# Shaping a minibinder against a Chloroflexota ferredoxin

The target is a ferredoxin from Chloroflexota, or possibly one domain of it.

Target sequence: MQRTTTTQKTLQQCIQECHECHASCLQTLQYCIQQGGKHVELDHIRLMQDCSQMCQMCEDFMLRQSPLYAALCTLCAQICLRCAESCEKVDPNDAQMKACAEHCHRCAQTCQQMSQGRA

Its binding site is mostly helical, combining nonpolar residues such as M54, F61, L68 and L75 with polar ones such as D43, D50, Q78 and R82. The 90-residue binder meets it with helices 2 and 3.

Starting design: SKKELSADEAFDLIEELPPDSPNRAHARIFARFFSSLISQLRREREQADSEEERQQLQQEIQDELRLMAEIARLFIEEERELQRRLEERR

This is the structural model for those sequences.
Amino acid sequence: MQRTTTTQKTLQQCIQECHECHASCLQTLQYCIQQGGKHVELDHIRLMQDCSQMCQMCEDFMLRQSPLYAALCTLCAQICLRCAESCEKVDPNDAQMKACAEHCHRCAQTCQQMSQGRA
Amino acid sequence: SKKELSADEAFDLIEELPPDSPNRAHARIFARFFSSLISQLRREREQADSEEERQQLQQEIQDELRLMAEIARLFIEEERELQRRLEERR
């Protein structure tokens, strides 16, 4: 008998990572606005905003067990990867940017797992 | 039946959903994320150095348009199923 524990644990991980990534992206967005320059490049700011909002939306759908959560996680993973890359491009040695990129990478990984689970 | 919706057709269908439906609101936010991503990919394609890279980016843009339309369809189907269940309770 195959246990379903892996699917349940992965769901809880993805919920937690989306929650943390949402918060990290908002804090980092405000940080970027204060820094100016490369930190406020238009595509970067849009990615930060989109990543934060998508993570919040995915957390909501997963908590409600919406049948749409796997589809949302597909896009969330893509946006988080681009956001992580954008943070690394802006300044890979900045502690705030590095922390945000790490959150985005972890969130993307768990969202990729969830995008495969309910096809 | 099996025809894929274009992105434009999917957007039109989302606008037909009830204005105060959470599914419509979420679908509109979702479509905005796709539009932003697709715009970024198009700019990268215009700046690409090789035809191979340009073709790869063009394929990515088409894949994203297809995914956007598919997900919009899922939102529309979920809303229509909800409305059907509400009608059955009358």

All structures and outcomes here come from computational prediction, with no experimental check. Each candidate makes one or more swaps in the reference, the best binder so far, and is compared with it.

## 1. Position 36

The first swap is S to F at position 36, in helix 2, where serine hydrogen-bonds to target D50. Candidate and reference are predicted to bind about equally. The ring lies against target R46 and L47, perhaps just offsetting the lost bond. The reference stands.

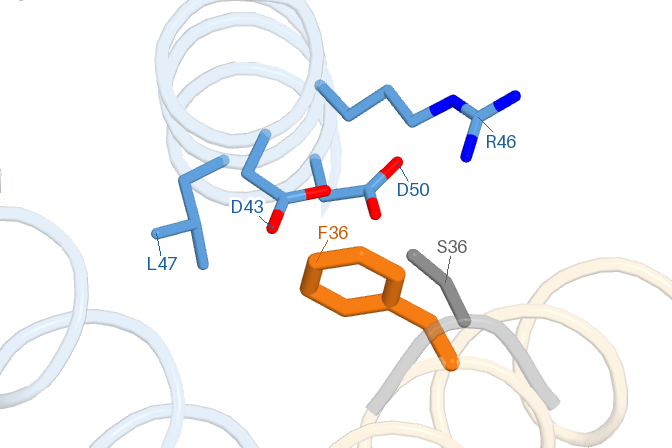
S to F at position 36 near target D43, R46, L47 and D50, with the old side chain gray, the new one orange and target residues blue. Here and below, any dashes link polar atoms that lie close in one sampled model; the description keeps to bonds found in a majority of the models.

## 2. Position 33

This candidate swaps F to M at position 33, in helix 2, where the ring contacts target D50, Q53, M54, L75 and I79. The binder's predicted hold is stronger. Methionine keeps all those neighbors except L75, and its slimmer chain probably fits between them more easily. This becomes the reference.

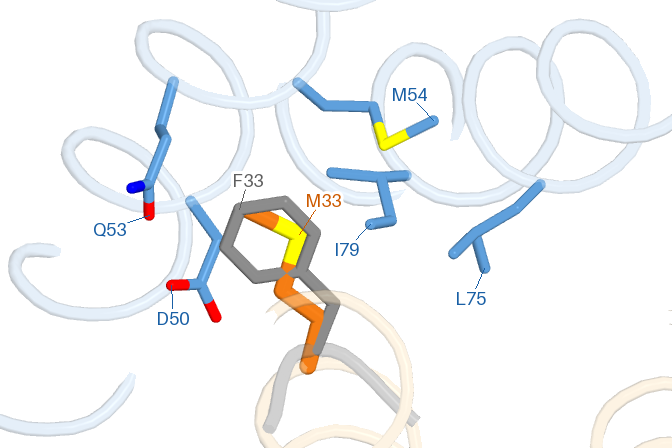
F to M at position 33, with target D50, Q53, M54, L75 and I79.

## 3. Position 78

Next is E to W at position 78, in helix 3, where glutamate rests against target L68. The result is modelled as about as tight a binder as the reference. Tryptophan also reaches target P67, but extra surface here seems to count for little. The swap is dropped.

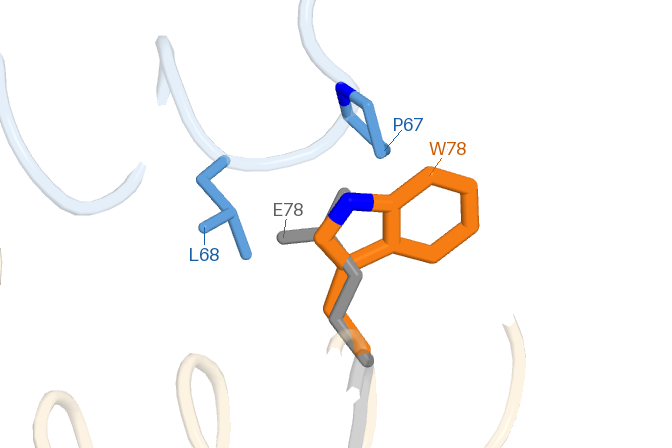
E to W at position 78, with target P67 and L68.

## 4. Positions 33, 64 and 78

The swaps are M to K at position 33, E to H at 64 and E to V at 78. Methionine contacts target D50, Q53, M54 and I79; binder E64, in helix 3, hydrogen-bonds to target Q78; binder E78 meets target L68. According to the prediction, this candidate binds far worse. It cannot be placed reliably on the target, so its contacts are unknown. Burying a charge at 33 is a plausible cause, though no swap is isolated. None is kept.

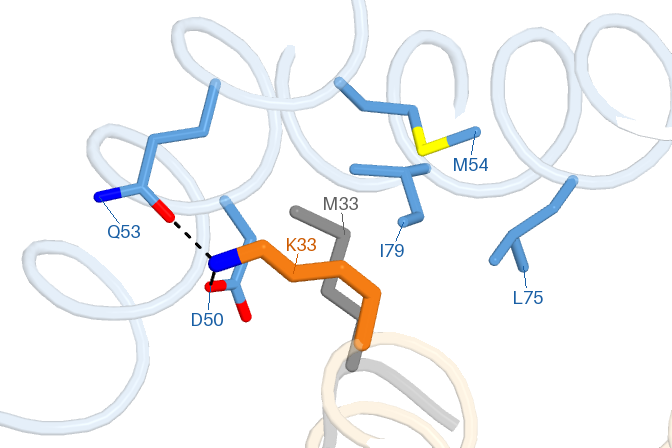
M to K at position 33, with target D50, Q53, M54, L75 and I79.

## 5. Positions 2, 33 and 40

Here the swaps are K to N at position 2, M to L at 33 and Q to M at 40. The lysine sits in a loop without lasting target contact, methionine lies by target D50, Q53, M54 and I79, and glutamine, in helix 2, meets target D43. The candidate gains predicted affinity. Binder N2 stays clear of the target, L33 retains target D50 and M54, and M40 reaches target L47 and R82. Better nonpolar packing may be responsible, but the credit cannot be divided. All three swaps carry forward.

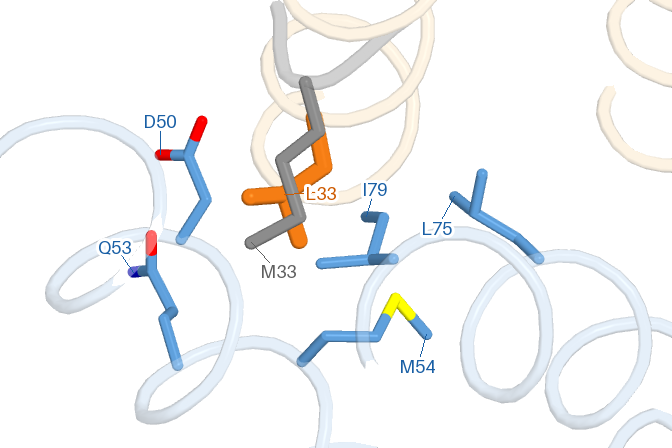
M to L at position 33, with target D50, Q53, M54, L75 and I79.

## 6. Position 60

The swap is E to D at position 60, in helix 3, where glutamate only grazes target R82. Candidate and reference are expected to bind much alike. The shorter acid loses touch with the target, suggesting that the contact matters little. The reference stands.

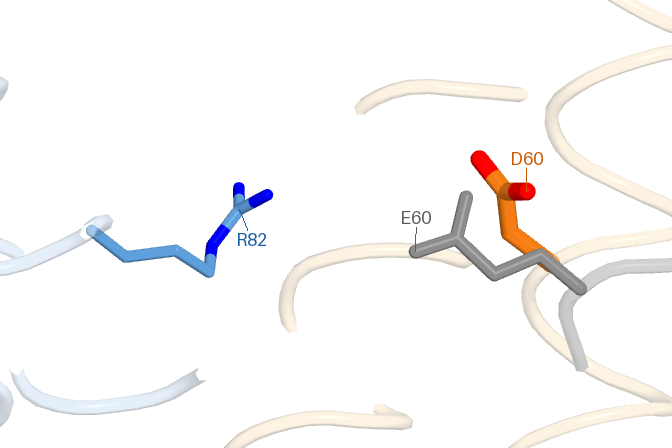
E to D at position 60, with target R82.

## 7. Position 41

This candidate swaps L to Y at position 41, in helix 2, where leucine brushes target R82. The modelled hold is weaker. Tyrosine lies more fully against R82, so the contacts do not explain the loss; its bulk may be awkward here. Leucine stays.

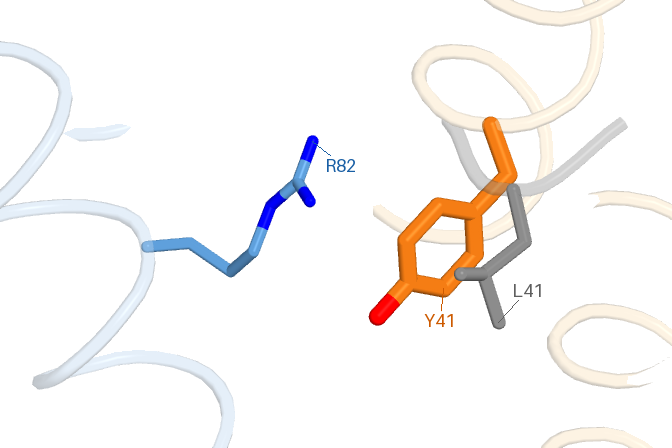
L to Y at position 41, with target R82.

## 8. Positions 29, 60 and 78

The swaps are I to L at position 29, E to A at 60 and E to Q at 78. Isoleucine, in helix 2, meets target Q53 and M57, while the glutamates brush target R82 and rest on target P67, respectively. The result is predicted to be about as tight a binder as the reference. Leucine keeps the same partners, alanine has none, and glutamine adds target L68. These modest changes appear tolerated together, but none is kept.

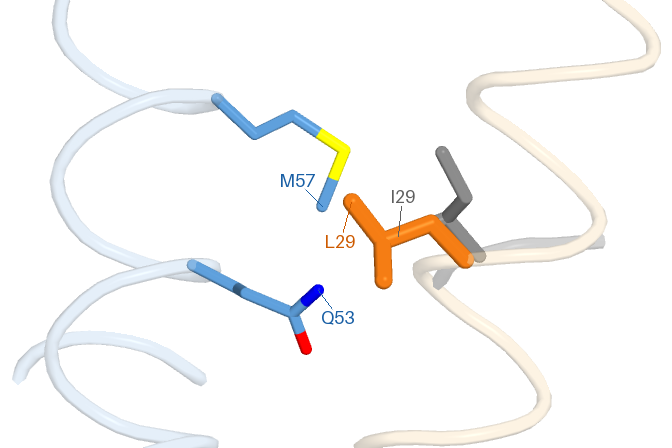
I to L at position 29, with target Q53 and M57.

## 9. Position 33

Next is L to H at position 33, where leucine contacts target D50 and M54. According to the prediction, the candidate binds worse, although histidine hydrogen-bonds to target D50 and Q53. Those bonds probably fail to repay the cost of shielding a polar ring from water beside target M54. Leucine stays.

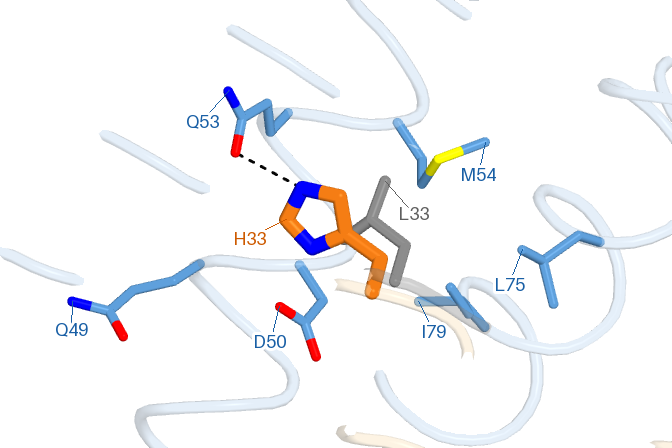
L to H at position 33, with target D50, Q53, M54, L75 and I79.

## 10. Positions 32, 41 and 78

The swaps are R to D at position 32, L to D at 41 and E to D at 78. Arginine, in helix 2, hydrogen-bonds to target Q53, leucine skims target R82, and glutamate meets target P67. The candidate roughly keeps its predicted affinity. Binder D32 loses contact, D41 forms a salt bridge with target R82, and D78 shifts to target L68. Gains and losses may cancel, and the reference stands.

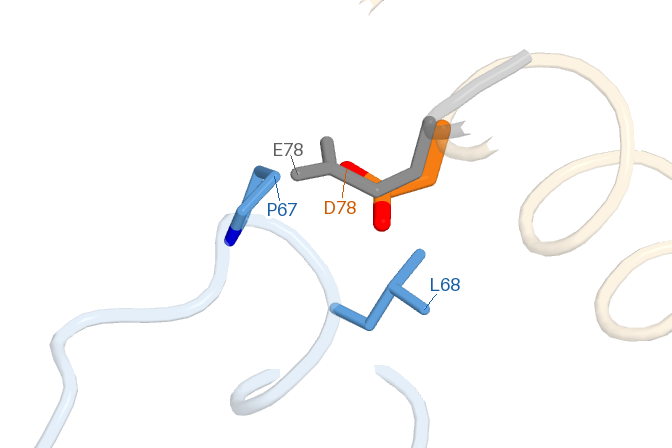
E to D at position 78, with target P67 and L68.

## 11. Position 69

The swap is A to L at position 69, in helix 3, where alanine has no lasting target contact. Set against the reference, the candidate is predicted to bind tighter. Leucine makes no such contact either, so the interface offers no explanation; it may steady the binder's own fold. This becomes the reference.

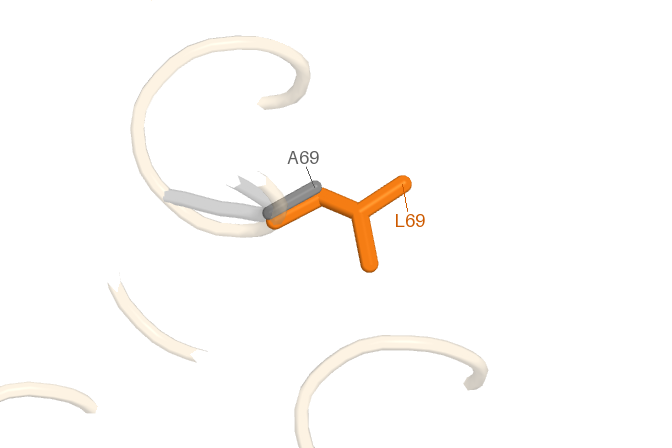
A to L at position 69, with no target residue close enough to draw.

## 12. Positions 37, 43 and 75

The swaps are L to A at position 37 and R to Q at 43, in helix 2, and F to Y at 75, in helix 3. Leucine meets target Q78, arginine forms a salt bridge with target D43 near the like-charged R46, and phenylalanine contacts target F61 and L68. The computed hold is much weaker. Alanine only grazes target L75, glutamine loses the bridge, and tyrosine loses target F61. Any of these losses could contribute. All three swaps are dropped.

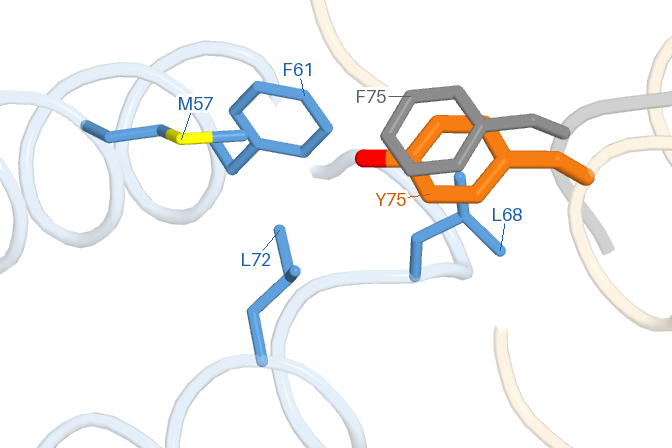
F to Y at position 75, with target M57, F61, L68 and L72.

## 13. Positions 34, 36 and 57

The swaps are F to L at position 34, S to F at 36 and L to K at 57. Phenylalanine, in helix 2, meets target L75, serine hydrogen-bonds to target D50, and leucine, in helix 3, has no regular target partner. The result is predicted to be a tighter binder. Binder L34 keeps target L75, F36 covers target D43, R46 and L47, and F30 gains target M54, M57 and F61. This wider packing may outweigh binder K57 approaching the positive target R82. Since F36 alone made little difference earlier, it may need the other changes. All three carry forward.

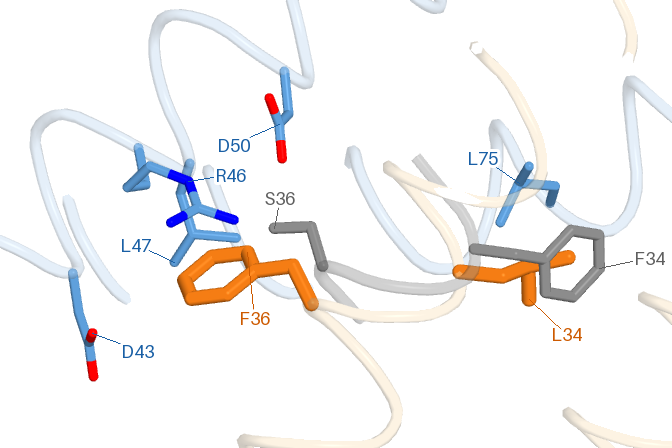
S to F at position 36 and F to L at 34, with target D43, R46, L47, D50 and L75.

## 14. Positions 36, 70 and 78

Here the swaps are F to E at position 36, E to D at 70 and E to R at 78. The ring covers target D43, R46 and L47; binder E70, in helix 3, forms a salt bridge with target R118; binder E78 meets target L68. According to the prediction, the candidate binds worse. Binder E36 sits near the negative target D50, D70 loses the bridge, and R78 moves to target P67. Repulsion and lost contacts may both contribute. The reference stands.

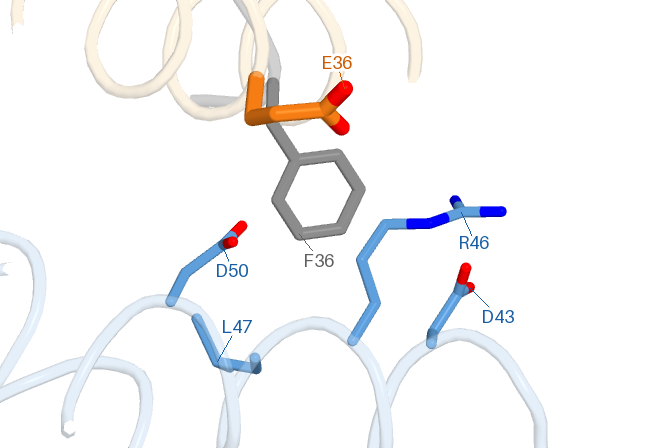
F to E at position 36, with target D43, R46, L47 and D50.

## 15. Position 67

The swap is L to K at position 67, in helix 3, where leucine nestles against target T74 and L75. The candidate suffers a large loss of predicted affinity. Lysine hydrogen-bonds to target Q78, but the packing disappears, as does binder E70's bridge to target R118. A charge probably suits this greasy spot poorly. Leucine stays.

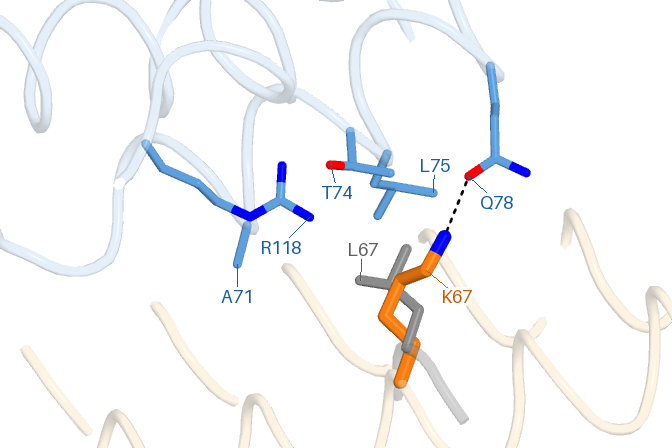
L to K at position 67, with target A71, T74, L75, Q78 and R118.

## 16. Positions 64, 67 and 70

The swaps are E to R at position 64, L to R at 67 and E to A at 70. The old residues hydrogen-bond to target Q78, contact target T74 and L75, and pair with target R118, respectively. Against the reference, the candidate is expected to bind far more weakly. The hydrogen bond and salt bridge vanish, and binder R67 keeps only target T74. This fits a penalty for charge at 67, though the other swaps may contribute. None is kept.

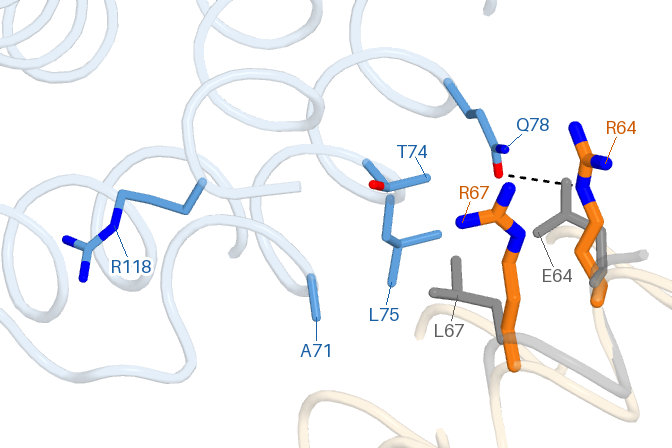
L to R at position 67 and E to R at 64, with target A71, T74, L75, Q78 and R118.

## The final design

Candidate 13 is the best overall, with a confidently modelled interface and far better predicted binding than the start. It carries N2, L33, L34, F36, M40, K57 and L69.

Final design: SNKELSADEAFDLIEELPPDSPNRAHARIFARLLSFLISMLRREREQADSEEERQQKQQEIQDELRLMLEIARLFIEEERELQRRLEERR

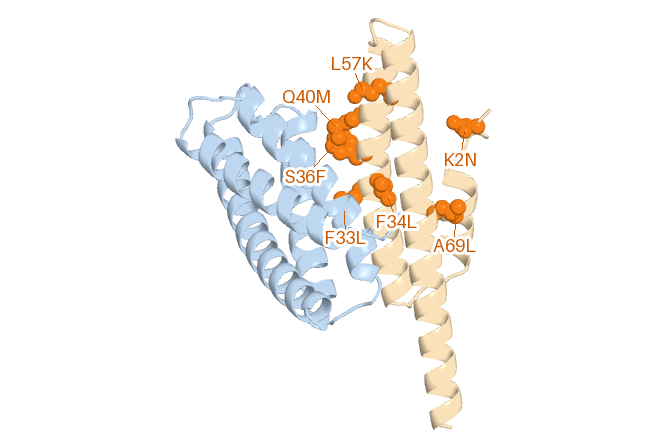
The final complex, with the target pale blue, the binder pale orange and side chains that differ from the start as orange spheres.

## What this target wants

The predictions favor a largely nonpolar center. Binder H26, I29, F30, L33 and L34 cover the target surface around M54, M57, F61 and L75, while L67, I71, L74 and F75 extend the packing from target T74 to L68. The clearest preferences are for a nonpolar, nonaromatic side chain at binder position 33 and for leucine over a positive charge at 67. Leucine is also favored at 69, away from the interface.

Binder F36, L37 and M40 add packing near target L47 and R82. Around them, binder R43, E44 and E70 pair with target D43, R82 and R118, and binder E64 hydrogen-bonds to target Q78, though their individual worth is untested. Binder positions 60 and 78 appear permissive.

The predictions argue against polar groups at binder positions 33 and 67, even when they add hydrogen bonds, against tyrosine at 41 and, less certainly, against an acid at 36 beside target D50.